The target is a universal stress family protein from Veillonellaceae.

Target sequence: MIMLDYKRILVPYDGSEYAKRALDRAVSVARCCDGAKLFIATVSRPMPPMEKIAREKAYVFDADKKEPEKKDPGQVILDDSEKLIPEDIPHELIFRVGNPGSVLLDLSFEKNCDLVIMGNRGRGALKSLFMGSVSSHLASNVKCPILIIK

Starting minibinder: DPFVYTIENENGEPFQVLYIIEDEELLEKMLSRVNFSESMRKFLREVVKEDPIEILIPKEYLKNQ

This is the structural model for those sequences.
Amino acid sequence: MIMLDYKRILVPYDGSEYAKRALDRAVSVARCCDGAKLFIATVSRPMPPMEKIAREKAYVFDADKKEPEKKDPGQVILDDSEKLIPEDIPHELIFRVGNPGSVLLDLSFEKNCDLVIMGNRGRGALKSLFMGSVSSHLASNVKCPILIIK
Amino acid sequence: DPFVYTIENENGEPFQVLYIIEDEELLEKMLSRVNFSESMRKFLREVVKEDPIEILIPKEYLKNQ
């Protein structure tokens, strides 16, 4: 008989109010489940090839180096999530580029997650679970429970 | 049962169960079918007093009925 005692919790995070509420709930679970660790993951879309090439060429022309290197917007969102996490809660921030459903599924295996806590867009559970490609792919293949926060 | 839905995998096989839990009575029904730790049971009991719970559970975690 398998006992569910959540020690490794994946929290998809896109900076939305839904994701913030999901993260807050994940912190609550970590407090009630001694020894829990949170894996906060932000997944950004791949940069189109033409945009990547143009950026690299622009860098070659910048002899002054006056402008600081910009972070990916997703990395900024992820870094800001740490402000929502109490210092006593073990966690890891994970930034990835790719298809969100596939990346999150792979992360759930890579980090041996036993729970996913994710936000909902405020729609009915079935509609929101199957209307987003990331939610549908993740839900159809993940080997651990998914707690959906509204 | 209107609070329980079966989710199929990509092969069309039953794989996960979605629980939509609006009150403590429905929560206790789900808890009788899933072996959560006491810490998680206490957490879910507090949550359901304030908000409906939506949780997707892989079929392999369900107790035989």

Every structure and effect here comes from comparing computed models, with nothing measured.

## Variant 1

Introducing phenylalanine 15 to valine, methionine 40 to valine and tyrosine 61 to phenylalanine leaves the binder's predicted affinity about unchanged. Phe61 still touches target Leu4 but lacks the hydroxyl that bonded to target Lys143's backbone. Val15 keeps only target Ser140, and Val40 stays against target Tyr6. New contacts elsewhere may compensate. The starting design remains the current lead.

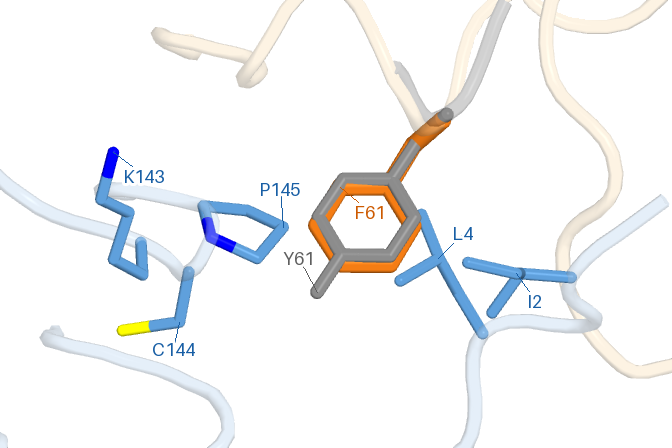
Tyrosine 61 to phenylalanine, old side chain gray and new orange, with target Leu4 and Lys143 in blue. Dashes in these pictures mark polar contacts in a single prediction; the text goes by what most predictions agree on, which may be fewer bonds.

## Variant 2

Asparagine 9 to serine with lysine 63 to methionine is likely a setback. Both loop positions let go of the target: Asn9 only grazed its Ser140, while Lys63 rested on its Met1. Binder Ser37 also loses its hydrogen bond to target Asp5. We keep neither mutation.

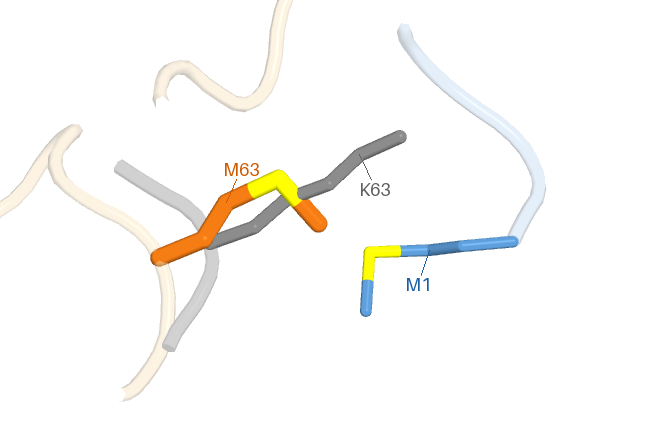
Lysine 63 to methionine, with target Met1.

## Variant 3

Carrying leucine 56 to arginine and proline 58 to serine, the binder is predicted to attach far less firmly. In the current lead, Leu56 sits against target Leu129, Ala139 and Ile146, and Pro58 against target Lys143 through Pro145. Polar replacements plausibly suit this largely greasy surface poorly, but the variant cannot be placed reliably.

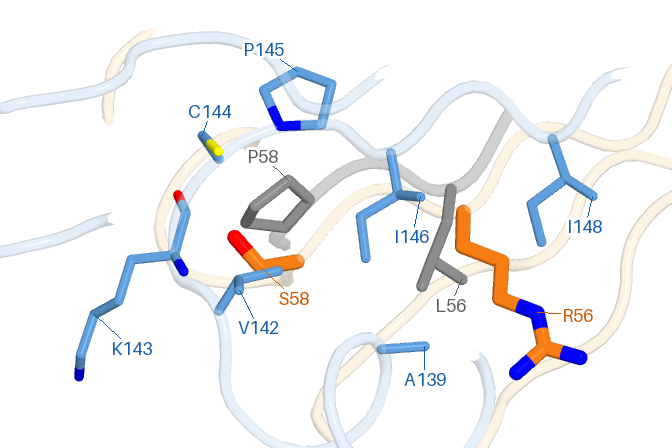
Leucine 56 to arginine and proline 58 to serine, with target Ala139, Pro145 and Ile146.

## Variant 4

Introducing serine 39 to threonine and methionine 40 to leucine lowers predicted affinity. On the binder's second helix, Thr39 trades a hydrogen bond to target Cys32's backbone for one to target Asp5, while Leu40 keeps target Tyr6. The cost may lie next door, where binder Asn35 and Phe36 both release target Leu4.

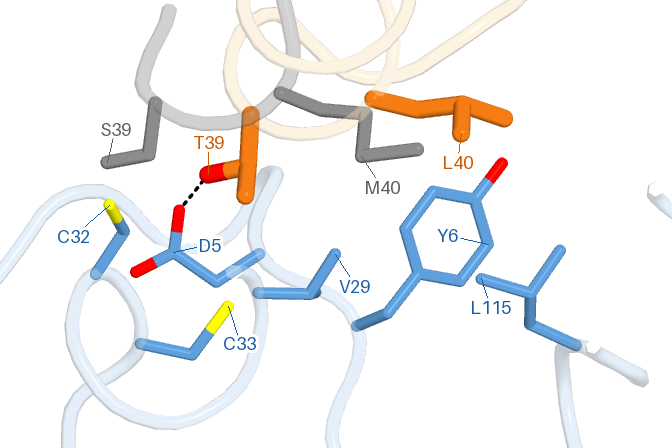
Serine 39 to threonine and methionine 40 to leucine, with target Asp5, Tyr6 and Cys32.

## Variant 5

Together, leucine 18 to tyrosine, proline 58 to tyrosine and glutamate 60 to glutamine are likely a large setback. Leu18 touched target Leu126, Pro58 fitted against target Pro145, and Glu60 hardly reached the target. The tyrosines may be too bulky, though no dependable binding arrangement emerges to show it.

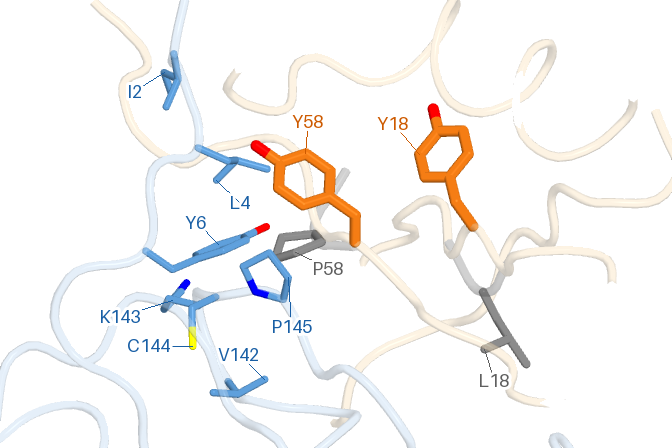
Proline 58 to tyrosine and leucine 18 to tyrosine, overlaid on the earlier pose, with target Lys143 and Pro145.

## Variant 6

With asparagine 9 to aspartate and leucine 56 to alanine, the binder is expected to hold about as firmly. Ala56 gives up leucine's packing yet keeps the backbone hydrogen bond to target Ile146, suggesting that strand pairing does much of the work here. Asp9 still just brushes target Ser140. The current lead stands.

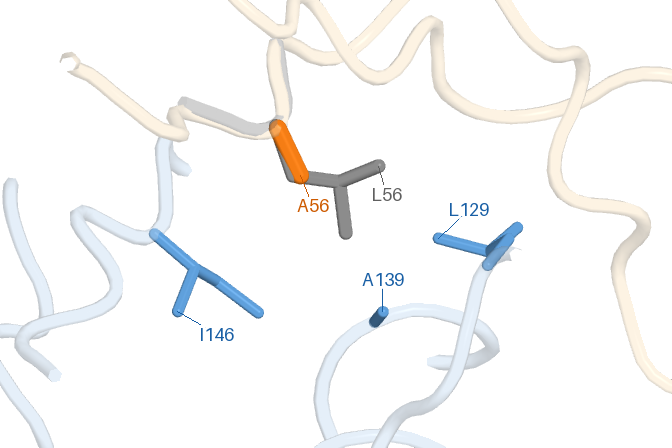
Leucine 56 to alanine, with target Leu129, Ala139 and Ile146.

## Variant 7

Introducing tyrosine 5 to threonine, phenylalanine 15 to threonine and methionine 40 to tryptophan leaves modelled affinity much the same. Trp40 adds a hydrogen bond to target Tyr6 and reaches target Leu115 and Leu147, but binder Phe36 loses that tyrosine. Thr15 swaps broad packing for a bond to target Ser140's backbone, and position 5 stays off the interface. Gains and losses may cancel, and nothing carries forward.

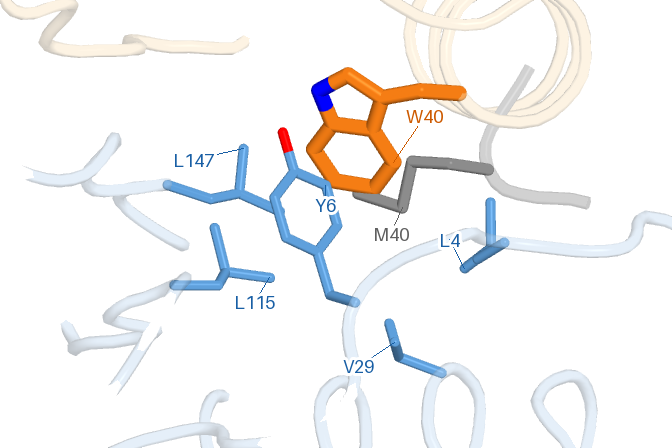
Methionine 40 to tryptophan, with target Tyr6, Leu115 and Leu147.

## Variant 8

Phenylalanine 15 to glycine with leucine 56 to phenylalanine is likely a wash. Phe56 leaves target Leu129 and reaches target Ile148, keeping its backbone bond. Gly15, with no side chain, abandons target Ser140 through Lys143. One mutation could be masking the other, and we keep the current lead.

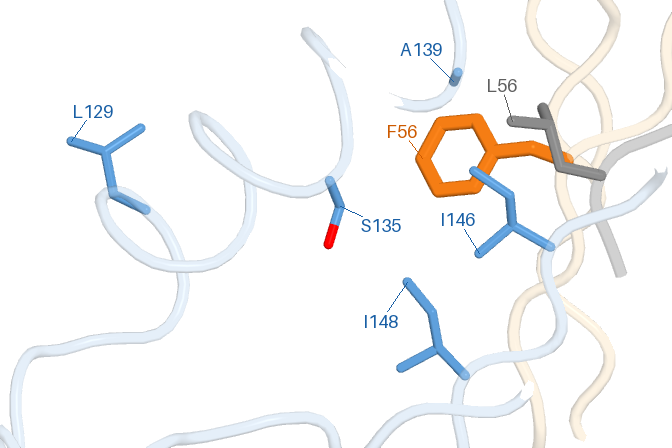
Leucine 56 to phenylalanine, with target Leu129, Ile146 and Ile148.

## Variant 9

Carrying phenylalanine 36 to tyrosine and aspartate 51 to asparagine, the binder is predicted to attach much more weakly. Phe36 lay against target Leu4 and Tyr6, where a hydroxyl may fit badly. Asp51 formed a salt bridge with target Arg25, which neutral asparagine cannot do. The modelled complex is too uncertain to tell which matters more.

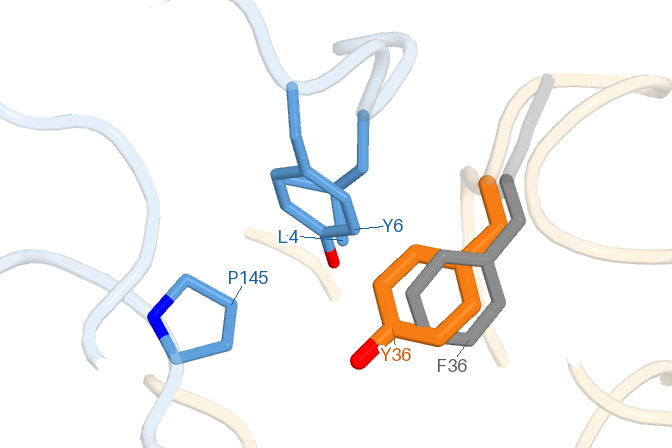
Phenylalanine 36 to tyrosine, overlaid on the earlier pose, with target Leu4, Tyr6 and Pro145.

## Variant 10

Introducing isoleucine 55 to tryptophan and proline 58 to glutamate sharply reduces predicted affinity. Ile55 rested on target Leu147 and Pro58 on target Pro145, so bulk and charge may disrupt the binder's third strand. No convincing placement emerges. Every replacement of Pro58 so far fares badly, though always alongside other mutations.

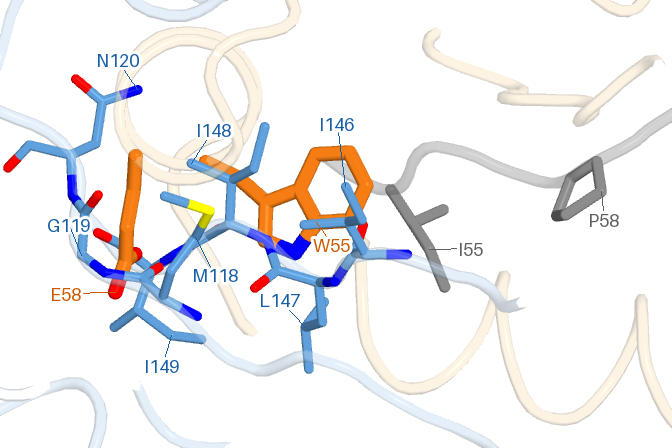
Isoleucine 55 to tryptophan and proline 58 to glutamate, overlaid on the earlier pose, with target Ile146 through Ile149.

## Variant 11

Proline 52 to lysine with leucine 56 to phenylalanine is likely a large improvement. Pro52 made no lasting contact, whereas Lys52 forms a backbone hydrogen bond with target Lys150. Proline lacks an amide hydrogen and restricts the backbone, so removing it may let the strand pairing extend. Phe56 again reaches target Ile148, and binder Glu50 gains a salt bridge to target Arg25. Neither mutation is tested alone, and both enter the current lead.

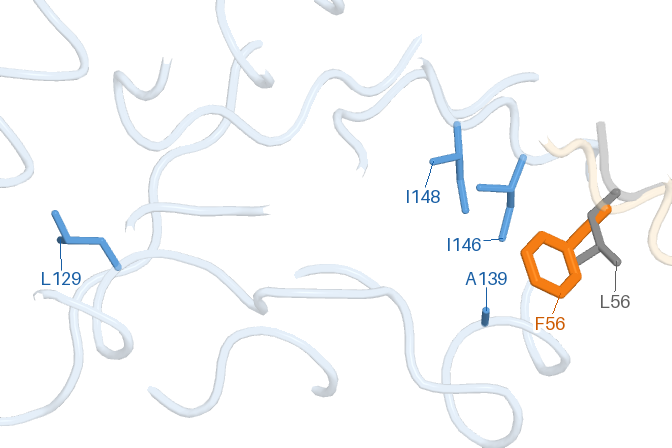
Leucine 56 to phenylalanine, with target Ala139, Ile146 and Ile148.

## Variant 12

With phenylalanine 15 to glutamine, phenylalanine 43 to aspartate and isoleucine 53 to valine, the binder is expected to hold far less firmly than the current lead. Phe43 covered target Arg25, Ser28, Val29 and Leu147. Of these, Asp43 keeps only Val29, and its new salt bridge to target Lys7 seems poor compensation. Gln15 also leaves target Ser140 and Asn141, while Val53 retains target Leu147.

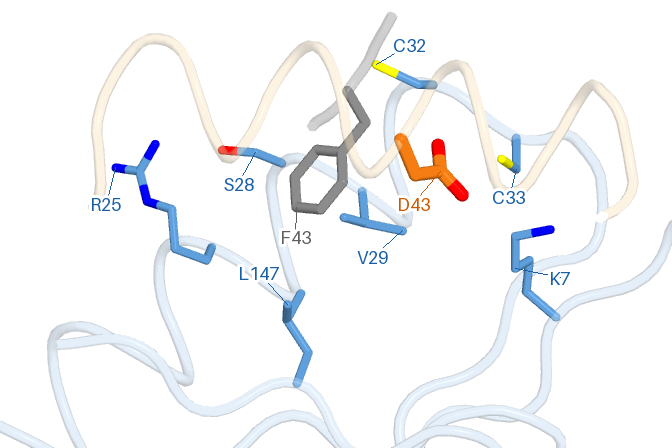
Phenylalanine 43 to aspartate, with target Lys7, Arg25, Val29 and Leu147.

## Variant 13

Introducing phenylalanine 15 to asparagine, phenylalanine 36 to arginine and isoleucine 55 to asparagine greatly decreases computed affinity. Phe15 lay on target Ser140 and Asn141, Phe36 grazed target Tyr6, and Ile55 met target Leu147. Making them all polar probably strips away too much hydrophobic surface, although the new contacts cannot be modelled with confidence.

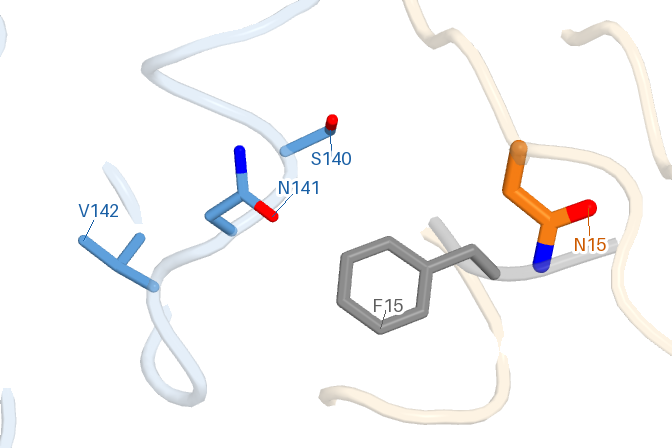
Phenylalanine 15 to asparagine, overlaid on the earlier pose, with target Ser140 through Val142.

## Variant 14

Combining phenylalanine 43 to tryptophan, valine 48 to leucine and isoleucine 55 to leucine is likely an improvement. Trp43 keeps phenylalanine's partners, adds target Cys32 and hydrogen bonds to target Ser28. A larger ring with a hydrogen bond donor seems to suit this partly polar patch. Leu55 still meets target Leu147, and position 48 still makes no regular contact. The contacts point to Trp43 without isolating it, and all three mutations join the current lead.

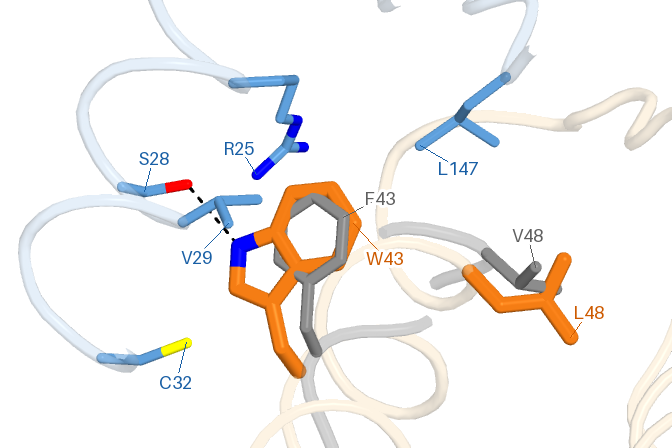
Phenylalanine 43 to tryptophan and valine 48 to leucine, with target Ser28, Val29 and Cys32.

## Variant 15

Carrying glutamate 8 to tyrosine, tryptophan 43 to phenylalanine and phenylalanine 56 to leucine, the binder is predicted to attach far less firmly. Phe43 loses target Cys32 and the bond to target Ser28, and Leu56 loses target Ile148. That supports the larger rings, but position 8 also forfeits its backbone bond to target Ser140, so the cost may be shared.

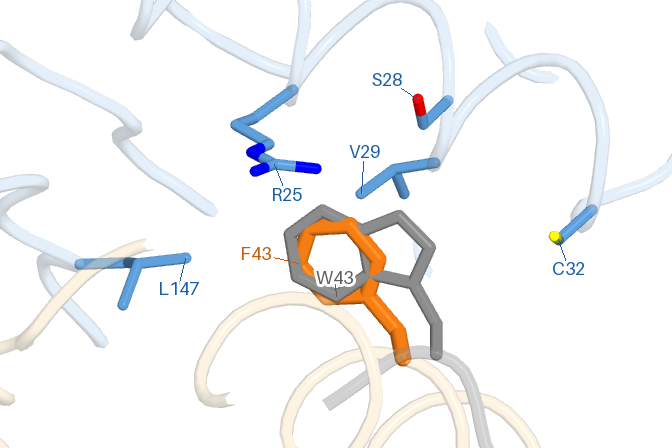
Tryptophan 43 to phenylalanine, with target Ser28, Cys32 and Leu147.

## Variant 16

Introducing glutamate 50 to tyrosine and isoleucine 53 to lysine steeply lowers predicted affinity. Tyrosine cannot keep Glu50's salt bridge to target Arg25, and lysine puts a charge where Ile53 met target Leu147. Either could hurt, but the variant has no trustworthy bound structure.

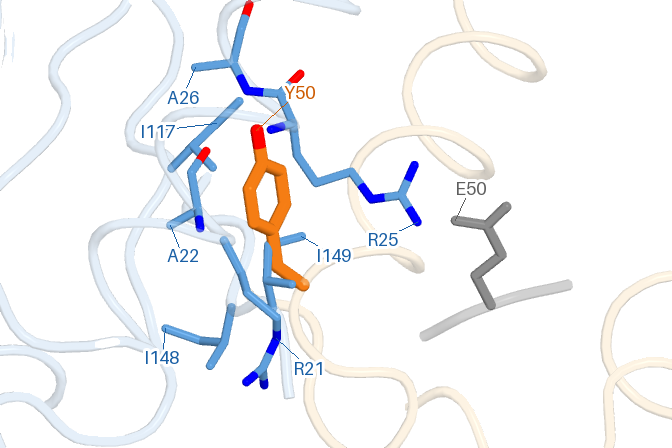
Glutamate 50 to tyrosine, overlaid on the earlier pose, with target Arg21, Arg25 and Ile149.

## What the predictions favor

Our best design is variant 14, predicted to bind far better than the start. It carries phenylalanine 43 to tryptophan, valine 48 to leucine, proline 52 to lysine, isoleucine 55 to leucine and leucine 56 to phenylalanine.

Final sequence: DPFVYTIENENGEPFQVLYIIEDEELLEKMLSRVNFSESMRKWLREVLKEDKIELFIPKEYLKNQ

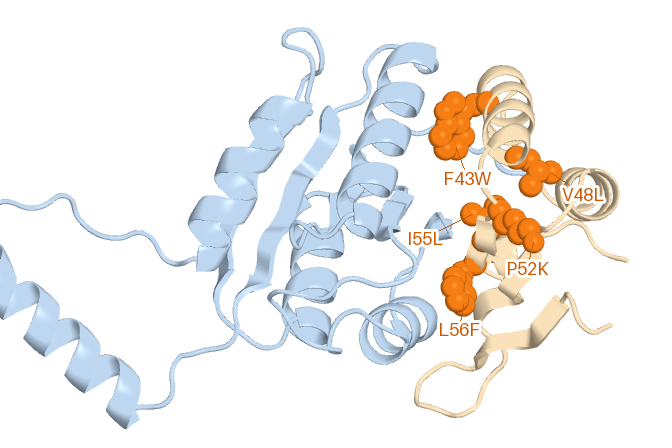
The final complex, target pale blue and binder pale orange, with mutated side chains as orange spheres.

The predictions favor a binder whose backbone at positions 52, 54 and 56 pairs with target Lys150, Ile148 and Ile146. Along that stretch, they favor aliphatic side chains at 53 and 55 against target Leu147, phenylalanine at 56 together with lysine at 52, and proline at 58. Beside it, they favor a large aromatic at 43, apparently best as tryptophan, and acidic residues at 50 and 51 facing target Arg25. Binder Asn35, Phe36 and Ser37 hold the target's amino terminus.

Binder positions 15 and 40 look more forgiving. The changes to avoid, judging from mutations made in combination, are replacing Pro58, putting charge at hydrophobic positions 36, 43, 53 or 56, making 55 polar or very bulky, and removing the acids that meet target Arg25.